# Side-chain preferences of a nanobody against an Archangiaceae tail terminator

The surface that the nanobody covered on its target, a tail terminator from Archangiaceae, was formed by two helical stretches and their adjoining loops. Alanine, leucine and valine gave it a nonpolar character, with charged residues lying alongside. All structures and binding outcomes described here were computed, and none was measured.

Target sequence: MSRLKDVELDVARLLEAAGLGTLADGLPTLYAGPYPPGAPDAFIACRFSGGEKPEKYLANAGTALHRCTVTVLVRAARGPDGYSEGSARARAAWEVLYDAHPPGYVRVDVEDGGPTHLGEDEAGRPRWSINVSIAYSSRS

Starting nanobody sequence: QLQLVESGGGLVQAGGSMRLSCAASRNIKGFLVGWHRQAPGKQRELVAKILYTYTAYADSVKGRFTISRDNTKNTVYLQMNSLKVEDTAVYYCAATDITEAEEYWGQGTQVTVSS

Predicted structure:
Amino acid sequence: MSRLKDVELDVARLLEAAGLGTLADGLPTLYAGPYPPGAPDAFIACRFSGGEKPEKYLANAGTALHRCTVTVLVRAARGPDGYSEGSARARAAWEVLYDAHPPGYVRVDVEDGGPTHLGEDEAGRPRWSINVSIAYSSRS
Amino acid sequence: QLQLVESGGGLVQAGGSMRLSCAASRNIKGFLVGWHRQAPGKQRELVAKILYTYTAYADSVKGRFTISRDNTKNTVYLQMNSLKVEDTAVYYCAATDITEAEEYWGQGTQVTVSS
């Protein structure tokens, strides 16, 4: 078994449980990792965005602390109604992650005081990001 | 140990308006709250949901129904405008504690839209 948790999927599942998207059926609105060109205008994608080298506690114990970041990207449809919907969805995602205590994790925290507006993509679709700081232990 | 009580249902003429209320027995900040409906012989369907300020609607009610909440009263509302006979159903309030995945339901309130 891997010492690495699937942090993209675990964060995405927190958001799915909160009703902020659907991972699997039909046309998904929530993605763990990359999303296809045919993804709907409004979605959330969770991407591993970097991690520190694991910090070993004891050489003979096989226990290590992992620290990493997941970036949560929220995209909405173009126009004022899309912006309002997407801003609200991004803020709700931030609140869910602020309160998150998933089993098996030492810490899941938001890094900022709210979603960061990233501007629009080439199609005029607004985007926000939430950086999530994650810590968990692995064992032999 | 969360109780939900729906109110505001009744008989209304097509084209009319009605507001449903879902009163919670305690603070529901951070809960996913939804209005569902079940017409005779049909499956229960989600009509609208709210989490913090995020709202979403079924296509059949977009532009006619508005979900909102008043946190000072622990109450979630469904404002229903331009009502159609097809909106006739028992309407249920449901609330989910997103950290525990525990779901609570009210007893329902009847909405009847007459032509």

In the starting design, the binder's CDR2 loop placed Leu51 against target Ala18, Leu20 and Ala92, Tyr52 against target Ala92 and Glu95, and Tyr54 against target Leu20, Glu85, Ala88 and Arg89. Binder Lys49 hydrogen-bonded to the backbone of target Gly19. From CDR3, binder Ile98 met target Ala18 and Val96. All mutations were made in the binder, each variant being built on, and compared with, the best design so far.

## CDR2 and the helical face

Leucine 51 to valine was predicted to be favorable for binding and was carried forward. The shorter side chain kept target Leu20 but gave up Ala18 and Ala92. Meanwhile, binder Leu32 reached target Ala18, and binder Tyr52 gained contact with target Val96 and a hydrogen bond to the backbone of Glu95. A compact, β-branched residue may have let its neighbors settle closer.

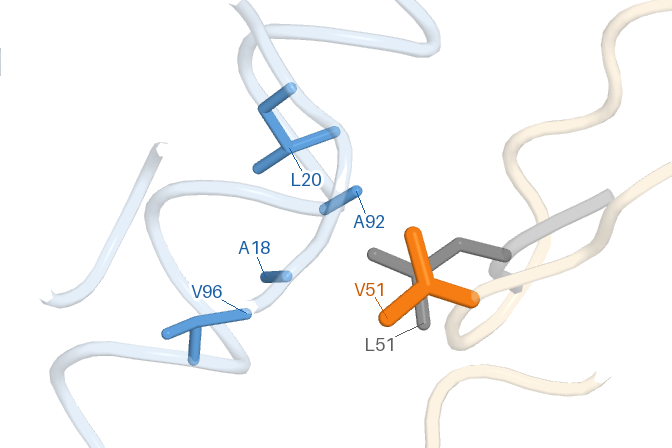
Leucine 51 to valine, with the old side chain in gray, the new one in orange, and target Ala18, Leu20, Ala92 and Val96 in blue. Each close-up shows one of several predicted models, with close polar atoms joined by dashes; only those that persist from model to model count as bonds in the text.

For tyrosine 54 to threonine, the computed effect on binding was strongly unfavorable, so tyrosine stayed. It had lain against target Leu20, Glu85, Ala88 and Arg89 and hydrogen-bonded to Glu85. The variant could not be placed reliably on the target. Threonine retains a hydroxyl but probably lacked the reach and broad surface of the aromatic ring.

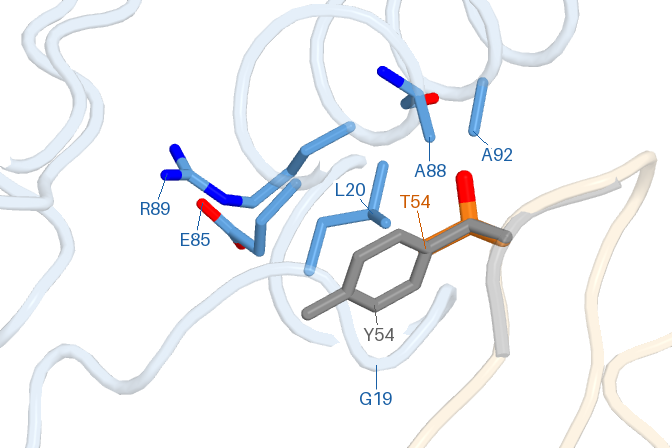
Tyrosine 54 to threonine, laid onto the earlier design's pose beside target Leu20, Glu85, Ala88 and Arg89.

Mutating valine 51 to tryptophan was expected to make binding much weaker, and the change was dropped. Valine had rested on target Leu20, whereas the variant had no dependable binding geometry. The bulky indole was plausibly too large for the space between the loop and the target.

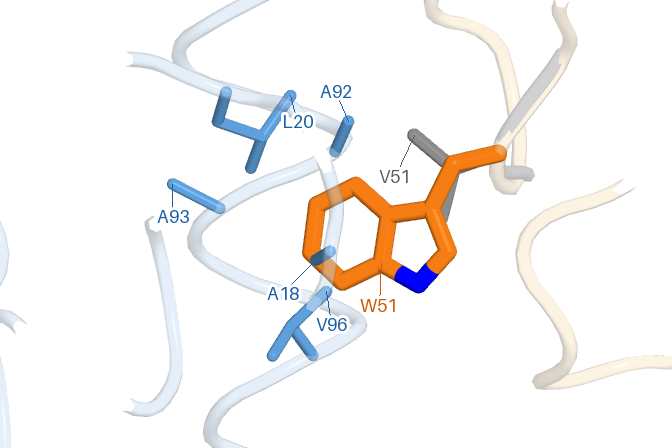
Valine 51 to tryptophan, superimposed on the earlier pose near target Ala18, Leu20, Ala92 and Val96.

Tyrosine 52 to arginine with isoleucine 98 to methionine meant, in short, far worse predicted binding, and neither was kept. Binder Tyr52 had contacted target Glu95 and Val96, with hydrogen bonds to Asp99 and the Glu95 backbone, while binder Ile98 had covered target Ala17 and Ala18. No trustworthy complex emerged. Although arginine might seem suited to acidic neighbors, both mutations replaced a relatively rigid side chain with a flexible one. Either or both could have been responsible.

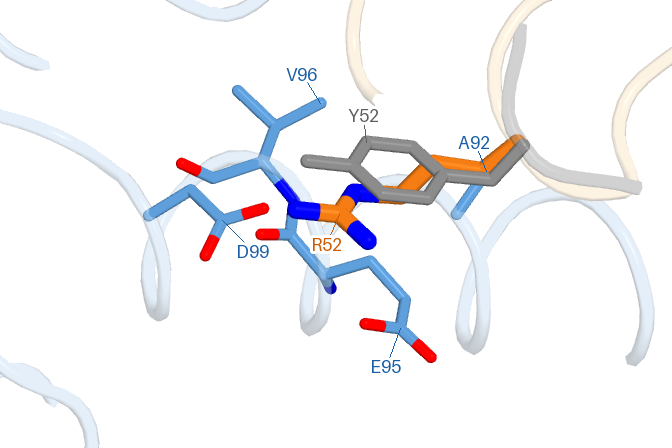
Tyrosine 52 to arginine, overlaid on the earlier pose with target Ala92, Glu95, Val96 and Asp99.

The valine 51 to isoleucine variant was modelled as a stronger binder than the best design so far and took its place. Isoleucine preserved the contact with target Leu20 and extended to Val96. Its extra carbon appeared to add nonpolar contact while conserving valine's β-branched shape.

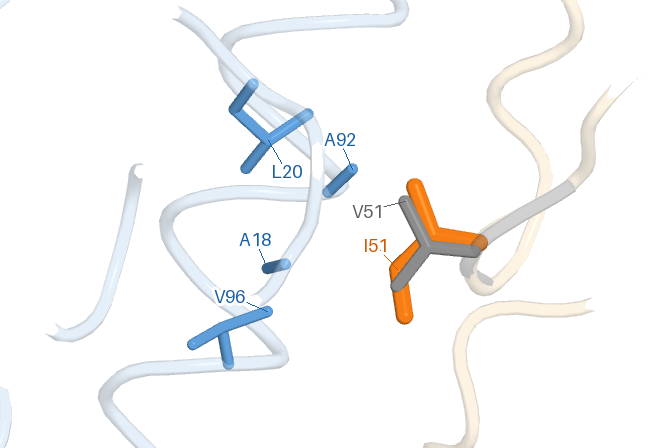
Valine 51 to isoleucine among target Ala18, Leu20, Ala92 and Val96.

In the variant combining tyrosine 52 to arginine with tyrosine 54 to glutamate, predicted recognition of the target was far poorer, and both tyrosines were retained. Binder Tyr52 had leaned on target Glu95 and Val96 and hydrogen-bonded to Asp99. Binder Tyr54 had spanned target Leu20, Glu85, Ala88 and Arg89 and hydrogen-bonded to Glu85. Without them, the binder's position was uncertain. Lost aromatic packing was a likely cause, perhaps compounded by repulsion between the new glutamate and target Glu85, but the mutations' effects could not be separated.

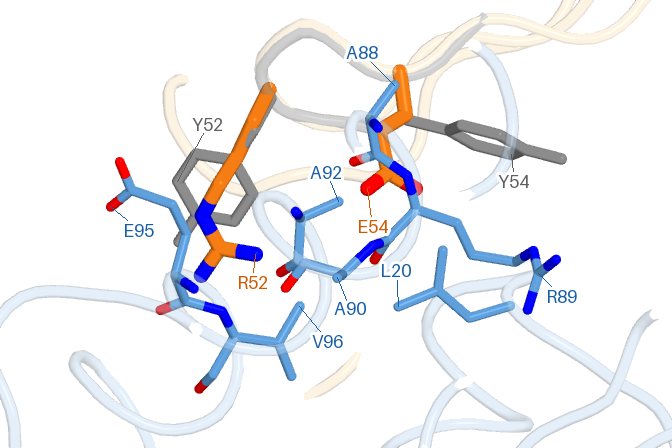
Tyrosine 52 to arginine and tyrosine 54 to glutamate, placed on the earlier pose with target Leu20, Ala88, Arg89, Glu95 and Val96.

## CDR1 and CDR3 at the helix ends

Isoleucine 98 to lysine was computed to be unfavorable for binding and was set aside. Lysine still met target Ala18 and Val96 but lost Ala17. Binder Ile51 also parted from target Val96, although binder Tyr52 gained target Ala92. Holding a charged group beside this nonpolar patch may have carried a desolvation cost, with no salt bridge to repay it.

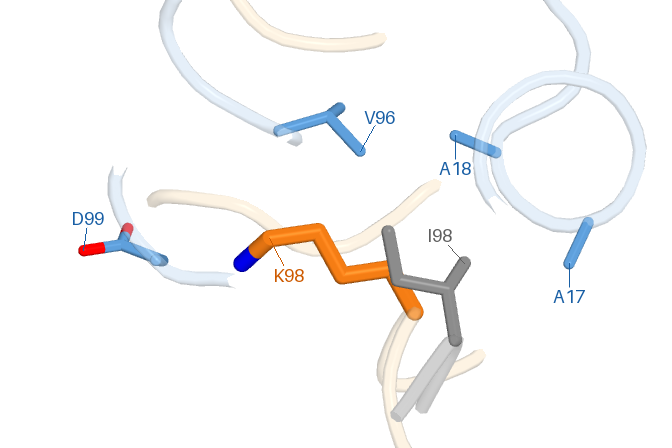
Isoleucine 98 to lysine beside target Ala17, Ala18, Val96 and Asp99.

The predicted effect of leucine 32 to asparagine, in CDR1, was unfavorable, and leucine remained. Asparagine maintained the contact with target Ala18 and added a hydrogen bond to the backbone of Ala17, so the contacts alone did not explain the decline. Possibly the new bond did not compensate for removing an amide from water, where leucine had offered a hydrophobic surface.

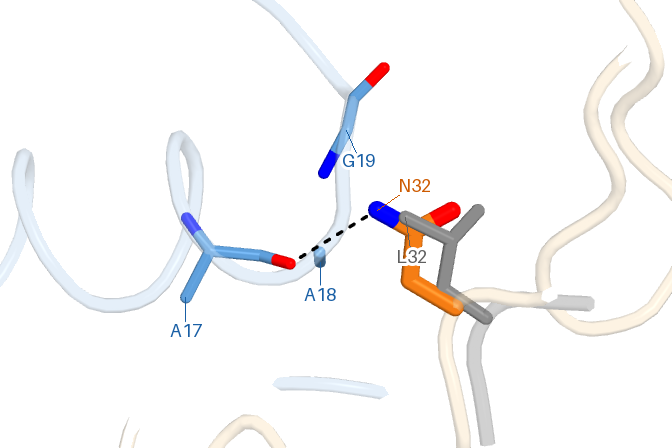
Leucine 32 to asparagine next to target Ala17, Ala18 and Gly19.

Introducing threonine 99 to lysine was expected to tighten binding, and the mutation joined Ile51 in the best design so far. Threonine had grazed target His101, while lysine lightly brushed target Asp99. Binder Ile51 gained target Ala18 and binder Tyr52 gained target Ala92, but both lost target Val96, and binder Tyr54 lost its hydrogen bond to target Glu85. Attraction between lysine and the acidic aspartate may have helped, though no salt bridge appeared and these mixed changes left the cause unclear.

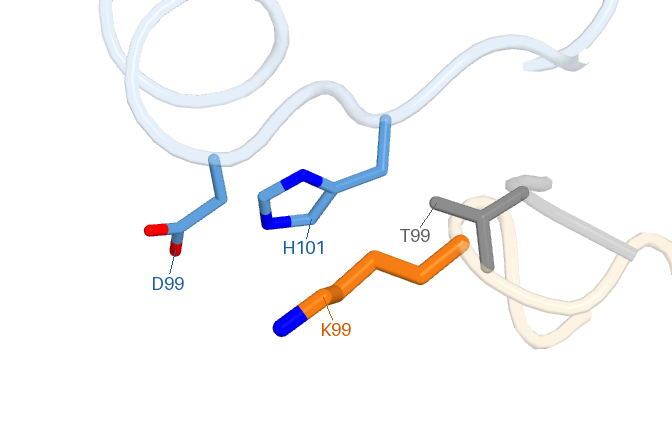
Threonine 99 to lysine with target Asp99 and His101.

For isoleucine 98 to valine, the prediction amounted to little or no change in binding, so isoleucine stayed. In the best design so far it touched target Ala18, and valine touched both Ala17 and Ala18. A smaller hydrophobic residue seemed to serve this alanine surface about equally well.

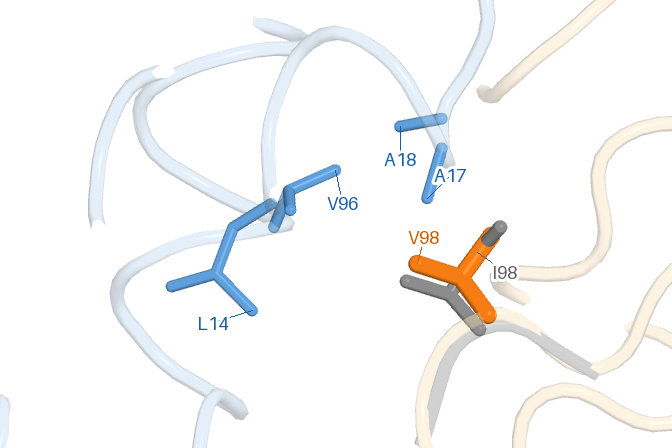
Isoleucine 98 to valine near target Leu14, Ala17, Ala18 and Val96.

## The nonpolar center and its rim

Set against the best design so far, the isoleucine 51 to phenylalanine variant was predicted to be a much weaker binder and was discarded. Where isoleucine had met target Ala18, the ring also reached Ala92 and Val96. However, binder Leu32 lost target Ala18 and Gly19, and binder Tyr52 lost target Ala92. The ring appeared to make its own contacts at the price of wedging its neighbors away.

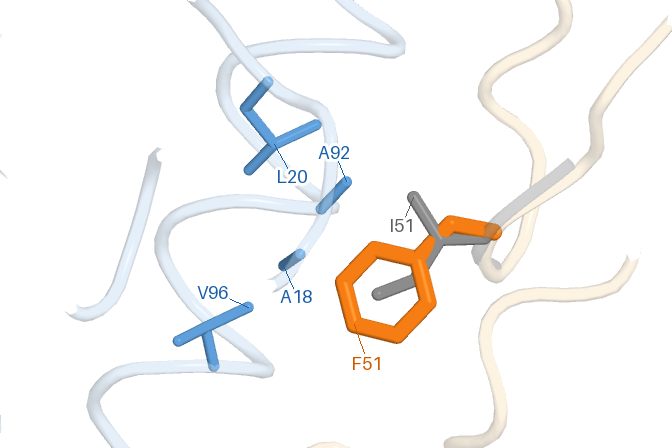
Isoleucine 51 to phenylalanine among target Ala18, Leu20, Ala92 and Val96.

With threonine 53 to aspartate and threonine 96 to arginine together, modelled recognition of the target was essentially unchanged, and the pair was not adopted. Binder Thr53 had only skimmed target Ala88, whereas aspartate formed a salt bridge with target Arg91. Binder Thr96 had lacked a consistent partner, whereas arginine hydrogen-bonded to the backbone of target Ala17.

Elsewhere, binder Ile98 gained target Val96 and binder Lys99 hydrogen-bonded to the backbone of target Asp99, but binder Ile51 lost target Ala18 and binder Tyr54 lost target Ala88. The polar gains may have been offset by desolvation and lost CDR2 packing.

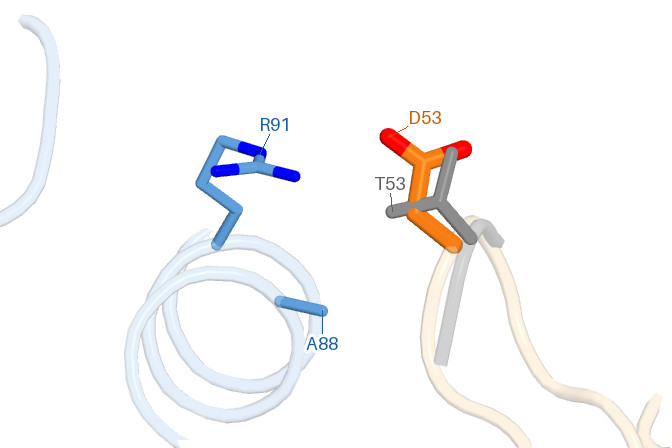
Threonine 53 to aspartate beside target Ala88 and Arg91.

Threonine 96 to arginine with alanine 101 to methionine was predicted to favor binding, and both were carried forward. Neither original CDR3 residue had engaged the target persistently. Arginine now hydrogen-bonded to the backbone of target Ala17, and methionine lay against the same residue. Together they plausibly extended the interface, since a helix end can offer both an available carbonyl and nonpolar surface. Neither mutation was tested alone, so the gain was attributable only to the pair.

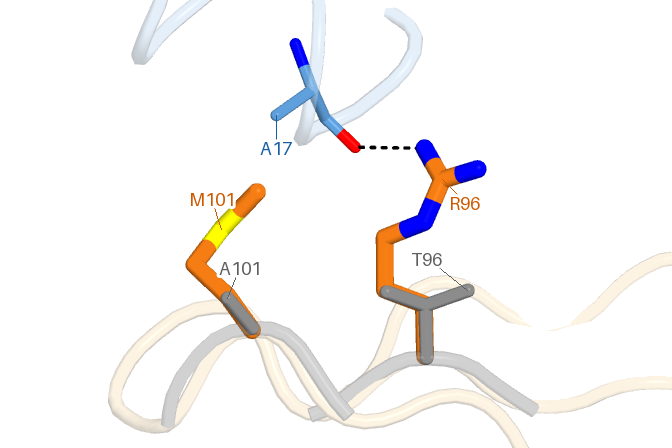
Threonine 96 to arginine and alanine 101 to methionine around target Ala17.

The computed effect of isoleucine 98 to tryptophan on binding was roughly neutral, and isoleucine was retained. Tryptophan spread beyond target Ala18 to Ala17, Val96, Asp99 and Ala100. Binder Tyr52 regained target Val96 and its hydrogen bond to Asp99, while binder Ile51 exchanged target Ala18 for Leu20. Position 98 apparently had room for a large ring, but the contacts did not explain why wider coverage brought no advantage.

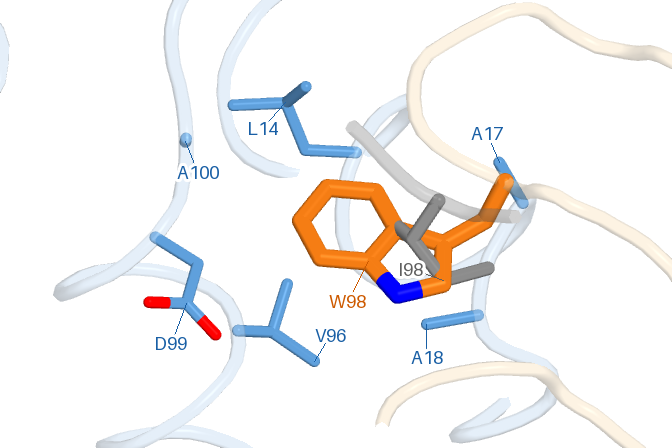
Isoleucine 98 to tryptophan with target Ala17, Ala18, Val96, Asp99 and Ala100.

Changing isoleucine 51 to tryptophan was expected to weaken binding greatly, and the variant was rejected. Isoleucine had sat against target Ala18, but with tryptophan no well-defined arrangement of the complex was found. This agreed with the earlier aromatic substitutions here and suggested that the altered CDR3 could not compensate for crowding at position 51.

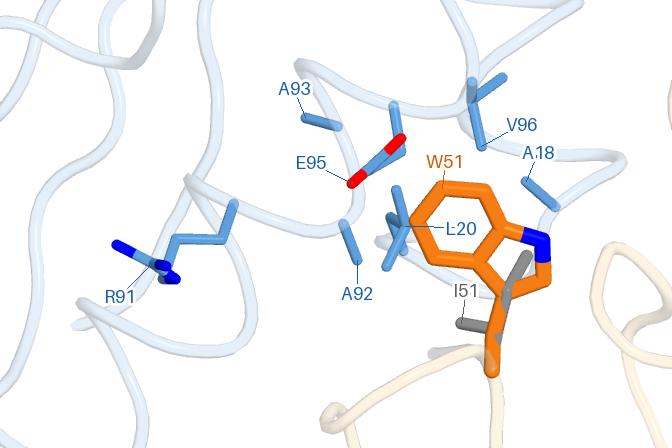
Isoleucine 51 to tryptophan, laid onto the earlier pose near target Ala18, Leu20, Ala92, Glu95 and Val96.

Isoleucine 51 to leucine, put briefly, gave worse predicted binding and was not kept. Leucine reached target Leu20 and Ala92 in addition to Ala18, but binder Leu32 lost target Gly19. Because the two side chains are isomers, the difference pointed to shape: branching farther from the backbone may have disturbed the neighboring fit.

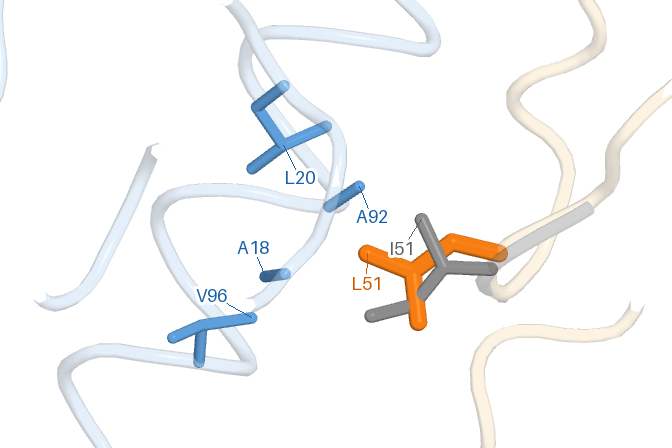
Isoleucine 51 to leucine among target Ala18, Leu20, Ala92 and Val96.

## The interface as a whole

The best design overall combined leucine 51 to isoleucine, threonine 96 to arginine, threonine 99 to lysine and alanine 101 to methionine. It was predicted to bind far better than the starting nanobody, and its interface was modelled with confidence.

Final nanobody sequence: QLQLVESGGGLVQAGGSMRLSCAASRNIKGFLVGWHRQAPGKQRELVAKIIYTYTAYADSVKGRFTISRDNTKNTVYLQMNSLKVEDTAVYYCAARDIKEMEEYWGQGTQVTVSS

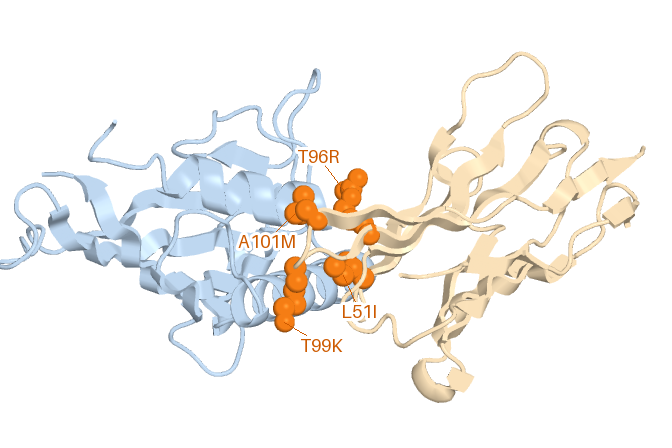
The whole final complex, with the target in pale blue, the binder in pale orange and the side chains that differ from the start as orange spheres.

The predictions favored a binder whose CDR2 fitted closely against the target's small nonpolar residues. Binder position 51 preferred a β-branched aliphatic side chain, with isoleucine ahead of valine and both ahead of leucine. Tyrosine was favored at binder position 54, across target Leu20, Glu85, Ala88 and Arg89. Binder Tyr52, against target Ala92 and Glu95, also seemed worth preserving, although it was replaced only alongside other mutations. Binder Lys49 held its hydrogen bond to the backbone of target Gly19 in the final design but was never varied.

Around this center, the predictions favored hydrophobic leucine at binder position 32, lysine at binder position 99 near target Asp99, and the binder's Arg96 and Met101 pair at target Ala17. Binder position 98 accepted hydrophobic residues from valine to tryptophan. The predictions argued against aromatic bulk at binder position 51, loss of the ring at 54, asparagine at 32 and lysine at 98, and against pursuing extra contacts at the expense of neighboring nonpolar packing.